Our target is a kinase from the Bacillaceae, possibly just one domain of the full protein.

Target sequence: MENFKSISVTRTKGSKSLKISNPTSYKVIGQGKQGAVFQLTPQKCVKIFANPKQAKKEIRIMKELEGLPFMPKTFETGTNYIVMEFVKGVPIDQYLKEKGTLSNSLTKQIIVLVKAMKQYNKTNVENKHVLVTEEGVVKKIDHGSKHFIDNRNSVPYKIFRTLDKLDLLDTFLDQVKEIEPQLYEDWKKKIRNSR

Starting binder, an 84-residue minibinder: MTYAEEYFLGLVRGWNRYLERVRAGEDEELLIAAEDQIESAIEDLEAHIYFYKKAIGDSVEPDQQEELDRHYSYIDYLKRNFLN

Predicted structure:
């Protein structure tokens, strides 16, 4: 069994790019500015960070959100890595396009996700980081640091745009009205005021 | 102050705070993290522009065009000054 700890992810001084030395057969399945993600098994992946301080920050956020339904399971953490659930799913925009409809269950999960991300100033959640499994379960991958801009009172414009382009935004807002009437009123008011 | 203007000024202030921390001796990688946040914020502004354009429609009045230009100028400023 290969050891993922032999994989080296570093940042060259003066460069924003990552240098990856991978003596294993584990495939890179994602790469950002802070680290790279490698698939270990069909059920597990590891994110390896160039900077241990950034790993510590992401581990803290993952621990704070642990147990929420949209969170990948965490199996192991170390100084510069997190071993977590490999989420089998498709980006939420692709899922909705393929289904052509929006279930009440999916709307509830989006509400839970958006509300949880608010504390990290990430209310406007990125579609590419929101996956939906075959079972219809929302999972958010990539839990970077809290954003420094205070947009906690913003609407989730990126998800709203995706829904609108699929002619599902009105359906979504009607469902939000039934599930959380006060949130619906807040969002409706902010959308009107942006006009 | 408009949503876009308030959001833009918050981004500039936040980035400047991170820059000042690095100048005071903190890890330069704070600015790498700040760039990720700026990239995400540009997408936020683009999504906001999408709804603004839908709200005003095809017959754009001069003051509405000025607001669109301001949105685009904010995005351009962020790209030029914080992502290079």
């Amino acid at each position: 069994m290969e050891n993922f700890k032999s994989i080296s992810v570093t940042r060259t001084k003066g460069s924003k790019s990552l240098k990856i030395s991978n003596p294993t057969s584990y495939k890179v399945i994602g790469q950002g500015k802070q680290g790279a993600v490698f698939q270990l098994t069909p059920q597990k992946c590891v994110k390896i960070f160039a900077n241990p301080k950034q790993a510590k920050k992401e581990i803290r956020i993952m621990k704070e959100l642990e147990g929420l339904p949209f969170m990948p399971k965490t199996f192991e953490t170390g100084t510069n890595y997190i071993v977590m659930e490999f989420v089998k799913g498709v980006p939420i925009d692709q899922y909705l396009k393929e289904k052509g409809t929006l279930s009440n269950s999916l709307t509830k999960q989006i509400i839970v996700l958006v509300k949880a991300m608010k504390q990290y100033n990430k209310t406007n959640v990125e579609n590419k980081h929101v996956l939906v499994t075959e079972e219809g379960v929302v999972k958010k991958i990539d839990h970077g640091s809290k954003h420094f801009i205070d947009n906690r009172n913003s609407v989730p414009y990126k998800i709203f745009r995706t829904l609108d382009k699929l002619d599902l935004l009105d359906t979504f807002l009607d469902q939000v009205k039934e599930i959380e009437p006060q949130l619906y009123e807040d969002w409706k008011k902010k959308i009107r005021n942006s006009r | 102050m408009t949503y876009a203007e308030e959001y833009f000024l918050g981004l500039v202030r936040g980035w400047n705070r991170y820059l000042e921390r690095v100048r005071a001796g903190e890890d330069e990688e704070l600015l790498i993290a700040a760039e990720d946040q700026i990239e995400s914020a540009i997408e936020d502004l683009e999504a906001h522009i999408y709804f603004y354009k839908k709200a005003i429609g095809d017959s754009v009045e001069p003051d509405q065009q000025e607001e669109l230009d301001r949105h685009y100028s904010y995005i351009d400023y962020l790209k030029r000054n914080f992502l290079n």

The site runs from a polar region around the target's R11, K33 and N51, past a loop bearing F148 and I149, to a helix carrying Y157, K158, R161 and D164. The binder lays its second helix along it, with its first helix alongside. Every structure and outcome here is a prediction from a modeled complex, not a measurement. Each trial mutates the working design, the best binder so far.

We begin with D27→N and E29→G, and honestly, the prediction looks like a step backward. At the approach to helix 2, both binder residues lose their hydrogen bonds to the target's N51, and glycine also gives up the salt bridge to R11. Either loss could matter, and we keep the starting design.

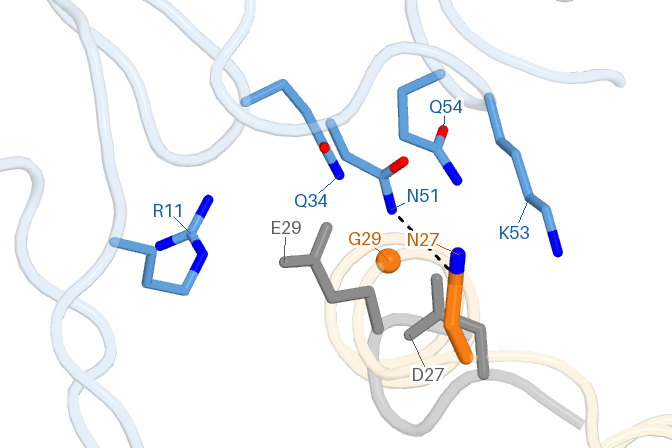
D27→N and E29→G near the target's R11, N51 and Q54, with old side chains gray, new ones orange and target residues blue. Each close-up shows one of several predicted models, with close polar atoms joined by dashes; the text counts only contacts that most of the models share.

If the binder takes on L11→G and D36→S, its predicted engagement is badly impaired. In helix 1, glycine removes the leucine that rested against the target's I149, and may also loosen the helix. In helix 2, serine cannot replace aspartate's salt bridge to the target's K33.

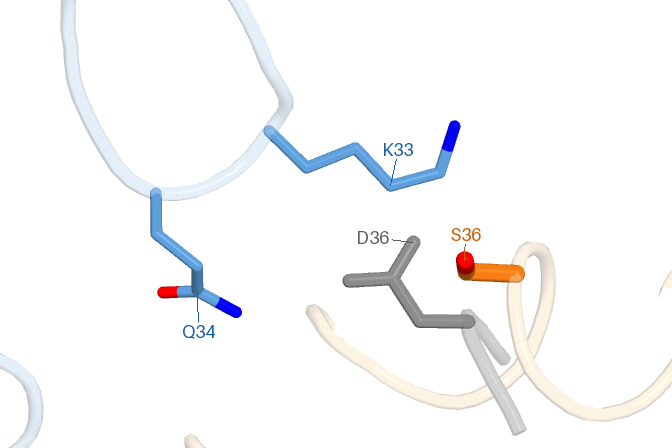
D36→S beside the target's K33 and Q34.

Carrying Q37→N and F51→M, the binder is predicted to bind better. Asparagine stays against the target's H147 and F148, while its hydrogen bond moves from the backbone of F148 to that of K146. Methionine keeps the target's hydrophobic Y157, F160 and L169 but leaves R161 and D164, so a flexible chain may suit this patch better than a ring. We cannot divide the credit, and both mutations enter the working design.

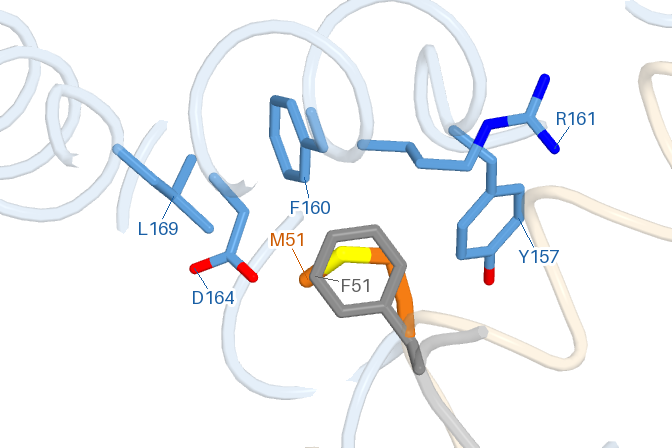
F51→M among the target's Y157, F160, R161, D164 and L169.

If D36→Y and K54→H are engineered in, the target is expected to find a looser partner. Tyrosine only grazes the target's K33, where aspartate made a salt bridge. Further along helix 2, histidine trades lysine's salt bridge to the target's D164 for a hydrogen bond. Weaker charge pairing is a plausible cause.

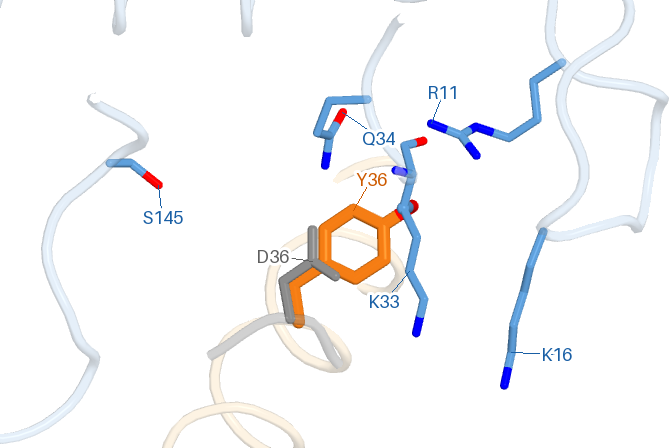
D36→Y near the target's K16, K33 and Q34.

With A41→L and E43→D on the binder, predicted binding goes up. Leucine reaches the target's I149, where alanine had no steady contact. The shorter acid remains against the target's K158 and gains a salt bridge to R161, despite lying near the like-charged E126. The pose also shifts, bringing the start of helix 1 to the target's K190 and N193. Any of this could contribute, and we carry both mutations forward.

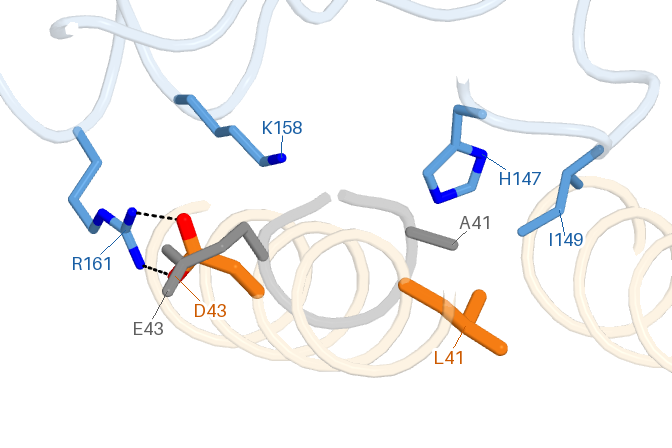
A41→L and E43→D with the target's H147, I149, K158 and R161.

E29→D with A47→S probably makes no real difference to predicted binding. Aspartate loses glutamate's contacts with the target's N51 and Q54. Serine stays against the target's Y157 and K158, leaves R161, and hydrogen-bonds to N124. The gains and losses may cancel, so the working design stands.

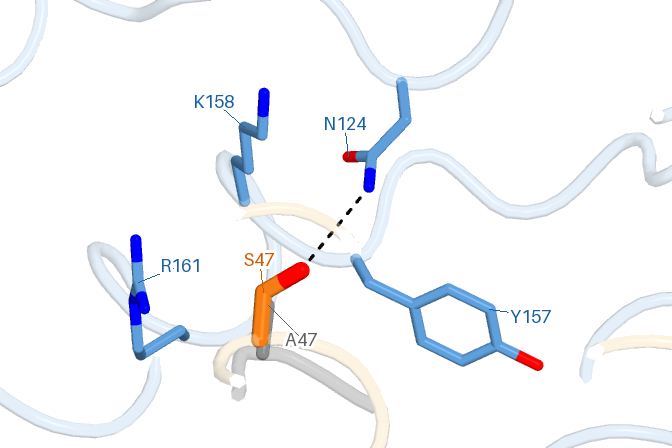
A47→S among the target's N124, Y157, K158 and R161.

Next come I38→A and E67→A, and honestly, the modeled mutant looks like an improvement. Neither position, in helices 2 and 3, touches the target steadily before or after, so their contacts do not explain it. The binder's Y3 does settle against the target's V155 and Y157, perhaps reflecting an adjustment between helices. Both alanines join the working design.

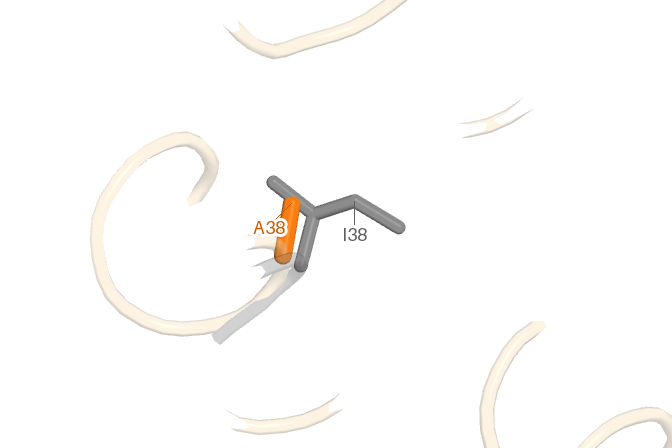
I38→A, with no target residue close enough to be drawn.

If the binder takes on Y7→R and A55→G, its predicted engagement suffers. Arginine hydrogen-bonds to the target's N151 and S154, but loses tyrosine's contact with Y157, and the binder's A4 comes off the target's S194. Position 55 is marginal to the interface either way, though glycine could weaken helix 2. New hydrogen bonds do not guarantee a gain.

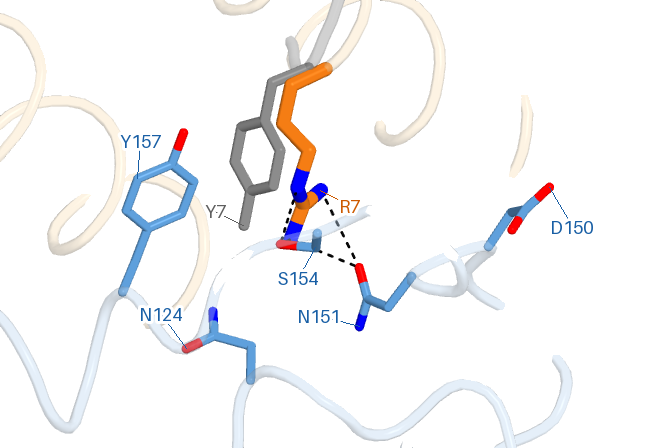
Y7→R near the target's N151, S154 and Y157.

Carrying E35→R and D36→F, the binder is expected to bind worse. Arginine replaces a loosely engaged acid and puts positive charge beside the target's K16. Phenylalanine still lies against the target's K33 but cannot form a salt bridge. Both seem poorly matched to these lysines, and the binder's S40 also loses its hydrogen bonds to the target's K158.

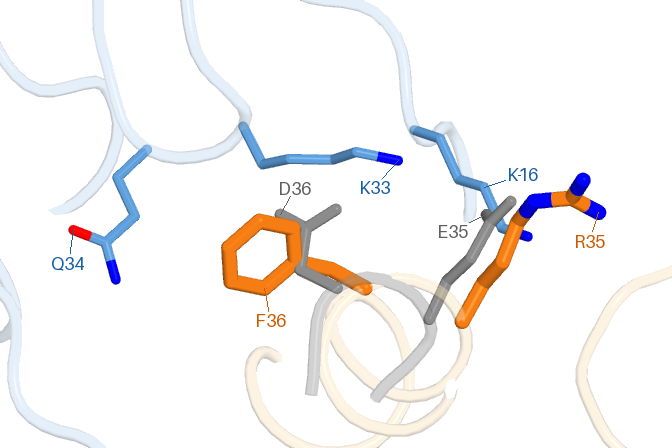
E35→R and D36→F facing the target's K16, K33 and Q34.

If A33→S and K54→T are engineered in, the target should find an essentially unchanged partner in the model. Position 33 only skims the target's Q34 with either side chain. Threonine gives up the salt bridge to the target's D164, which suggests that this bridge is dispensable and casts suspicion on D36→Y in the earlier pairing with K54→H. We adopt neither mutation.

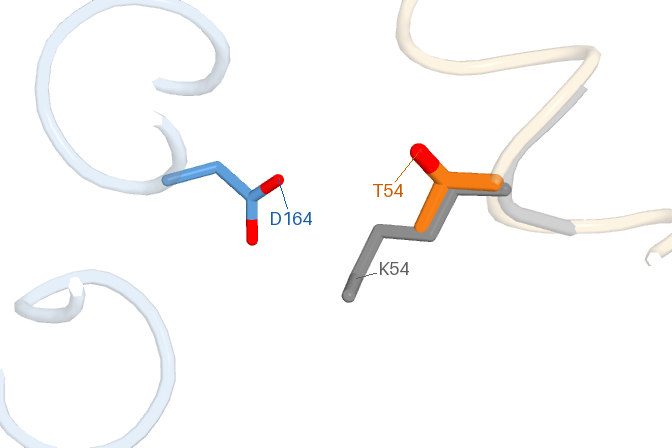
K54→T beside the target's D164.

With Y7→M and L30→N on the binder, predicted binding goes sharply down. Methionine keeps the target's S154 but, like arginine, misses Y157, and the binder's A4 again leaves the target's S194. The tyrosine ring may help seat helix 1. Position 30 has no steady target contact in either form, though a polar replacement for leucine could disturb the binder's own fold.

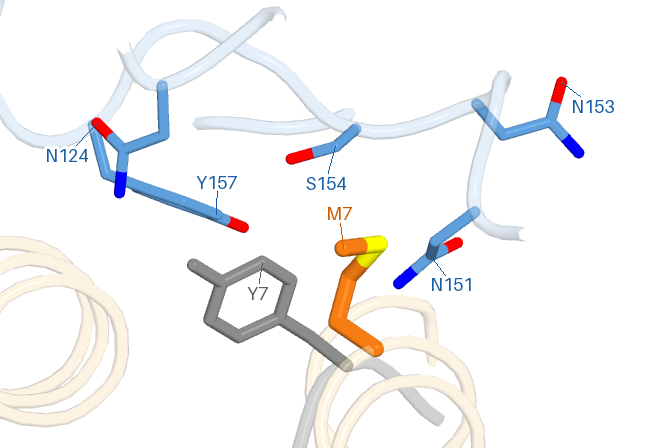
Y7→M near the target's N151, S154 and Y157.

D27→Q with K54→Y probably impairs binding in the model. The binder's loop residue D27 now pairs with the target's K57, and glutamine loses that salt bridge. Tyrosine lies against the target's D164 and L169 without lysine's charge pairing. Since threonine was tolerated at 54, the lost acid or tyrosine's bulk is the likelier problem.

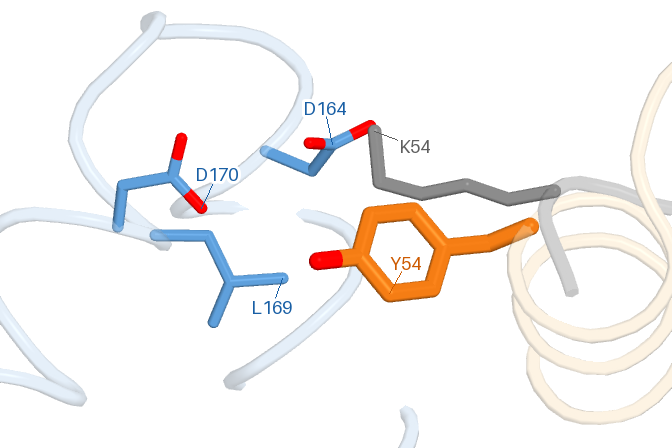
K54→Y near the target's D164, L169 and D170.

Now take R17→K and E29→K. Honestly, this prediction looks like a step backward. Position 17, in helix 1, loses only a glancing contact with the target's D150. The charge reversal at 29 removes the salt bridge to the target's R11 and the hydrogen bond to N51, and lysine is plausibly unwelcome near that arginine.

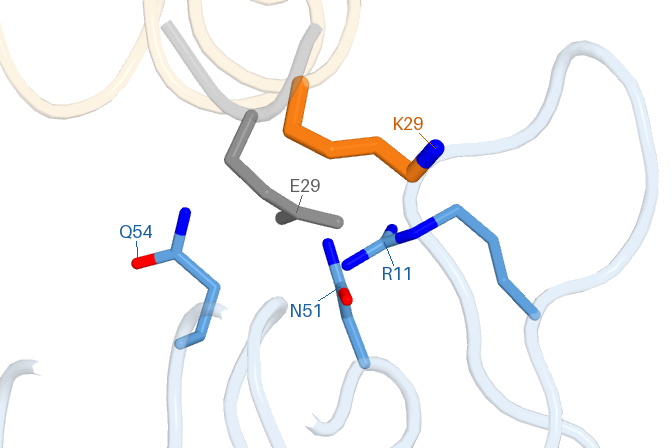
E29→K near the target's R11, N51 and Q54.

If the binder takes on W15→F and E29→S, its engagement is predicted to be preserved. The smaller ring in helix 1 loses contact with the target's F148. Serine gives up R11 and N51 on the target, but hydrogen-bonds to Q54 and, through its backbone, to Q34. A negative charge at 29 therefore seems optional. The working design stays as it is.

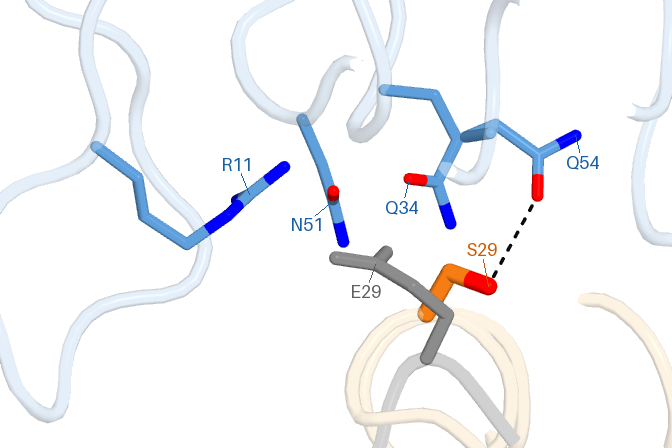
E29→S among the target's R11, Q34, N51 and Q54.

Carrying W15→F and E29→D, the binder is expected to bind like the working design. Phenylalanine again leaves the target's F148, while aspartate keeps the salt bridge to R11 and hydrogen-bonds to N51 and Q54. Tryptophan's contact appears expendable, but there is no gain to carry forward.

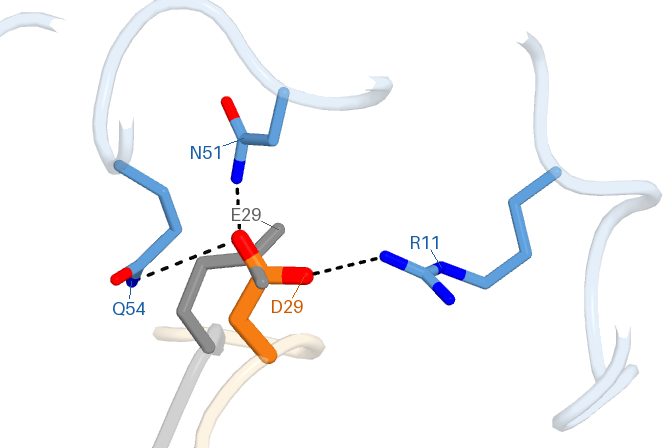
E29→D beside the target's R11, N51 and Q54.

If Y18→D and D27→W are engineered in, the target is predicted to find a much looser partner. Aspartate removes the helix 1 ring that lay against the target's F148, and tryptophan removes the salt bridge to K57. Neither newcomer makes a steady contact. An acid is a poor substitute beside a hydrophobic ring, but the two losses cannot be separated.

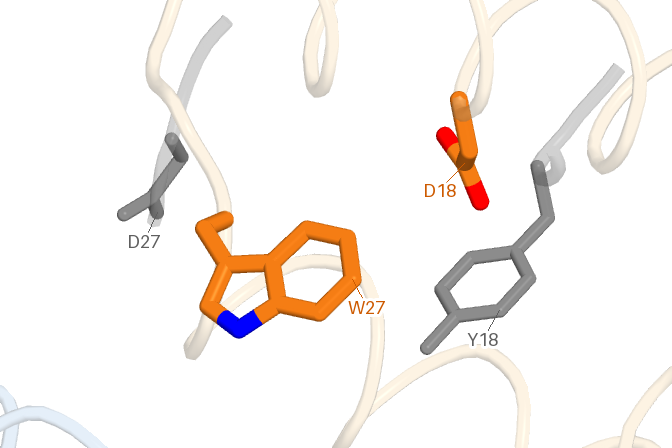
Y18→D and D27→W, with the old binder laid onto the new pose and no target residue close enough to be drawn.

With E29→T and H48→E on the binder, predicted binding falls steeply. Threonine loses the bonds to the target's R11 and N51 without making serine's replacements. Glutamate still touches the target's Y157, but puts a charge where histidine offered a ring, and the binder's Y3 and A4 slip from the target's V155 and S194. Either mutation could be responsible.

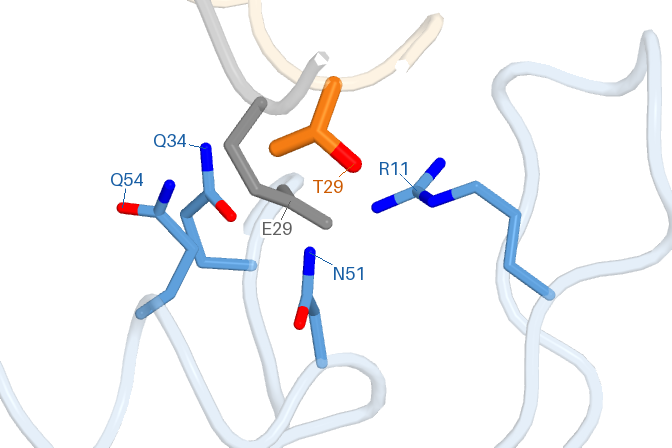
E29→T near the target's R11, Q34, N51 and Q54.

E29→D with A47→S, tried now on the updated working design, probably leaves predicted binding about where it is. This time aspartate keeps glutamate's links to the target's R11, N51 and Q54, and serine sits against Y157, K158 and R161 just as alanine does. Both behave as conservative swaps, and neither is kept.

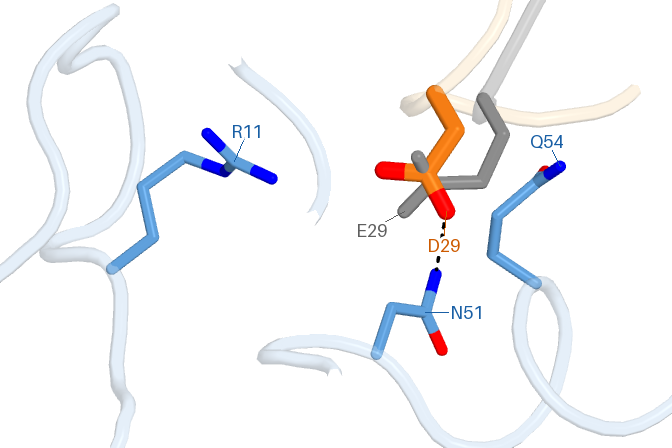
E29→D with the target's R11, N51 and Q54.

The best design overall thus carries Q37→N, I38→A, A41→L, E43→D, F51→M and E67→A. It is predicted to bind far better than the start, with a confidently modeled interface.

Final sequence: MTYAEEYFLGLVRGWNRYLERVRAGEDEELLIAAEDNAESLIDDLEAHIYMYKKAIGDSVEPDQQEALDRHYSYIDYLKRNFLN

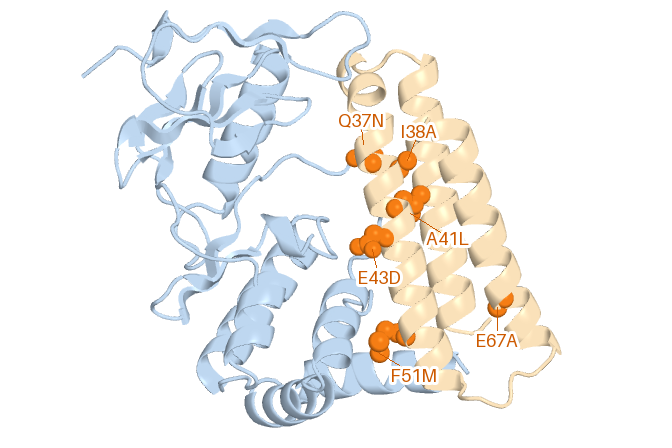
The whole final complex, with the target pale blue, the binder pale orange and side chains that differ from the start as orange spheres.

So what does this target want? Because mutations came in pairs, each preference is an inference. The predictions favor acids facing its basic residues: the binder's D27 at K57, D36 at K33, and D43 and D44 at K158, with D43 also reaching R161. Every trial that replaces D27 or D36 fares worse. Position 29 accepts glutamate, aspartate or serine, whereas designs with glycine, lysine or threonine there lose ground.

The predictions also favor hydrophobic cover for the target's F148 and I149, from the binder's L11, Y18 and L41. Around the target's Y157, they favor rings at binder positions 3, 7 and 48, a small residue at 47, and methionine at 51. The binder's S40 and Y50, never varied, add hydrogen bonds, while W15 and the salt bridge from K54 seem negotiable. What they suggest avoiding is positive charge facing the target's R11 or K16, glycine in the binder's helices, and acids in place of the rings at 18 and 48.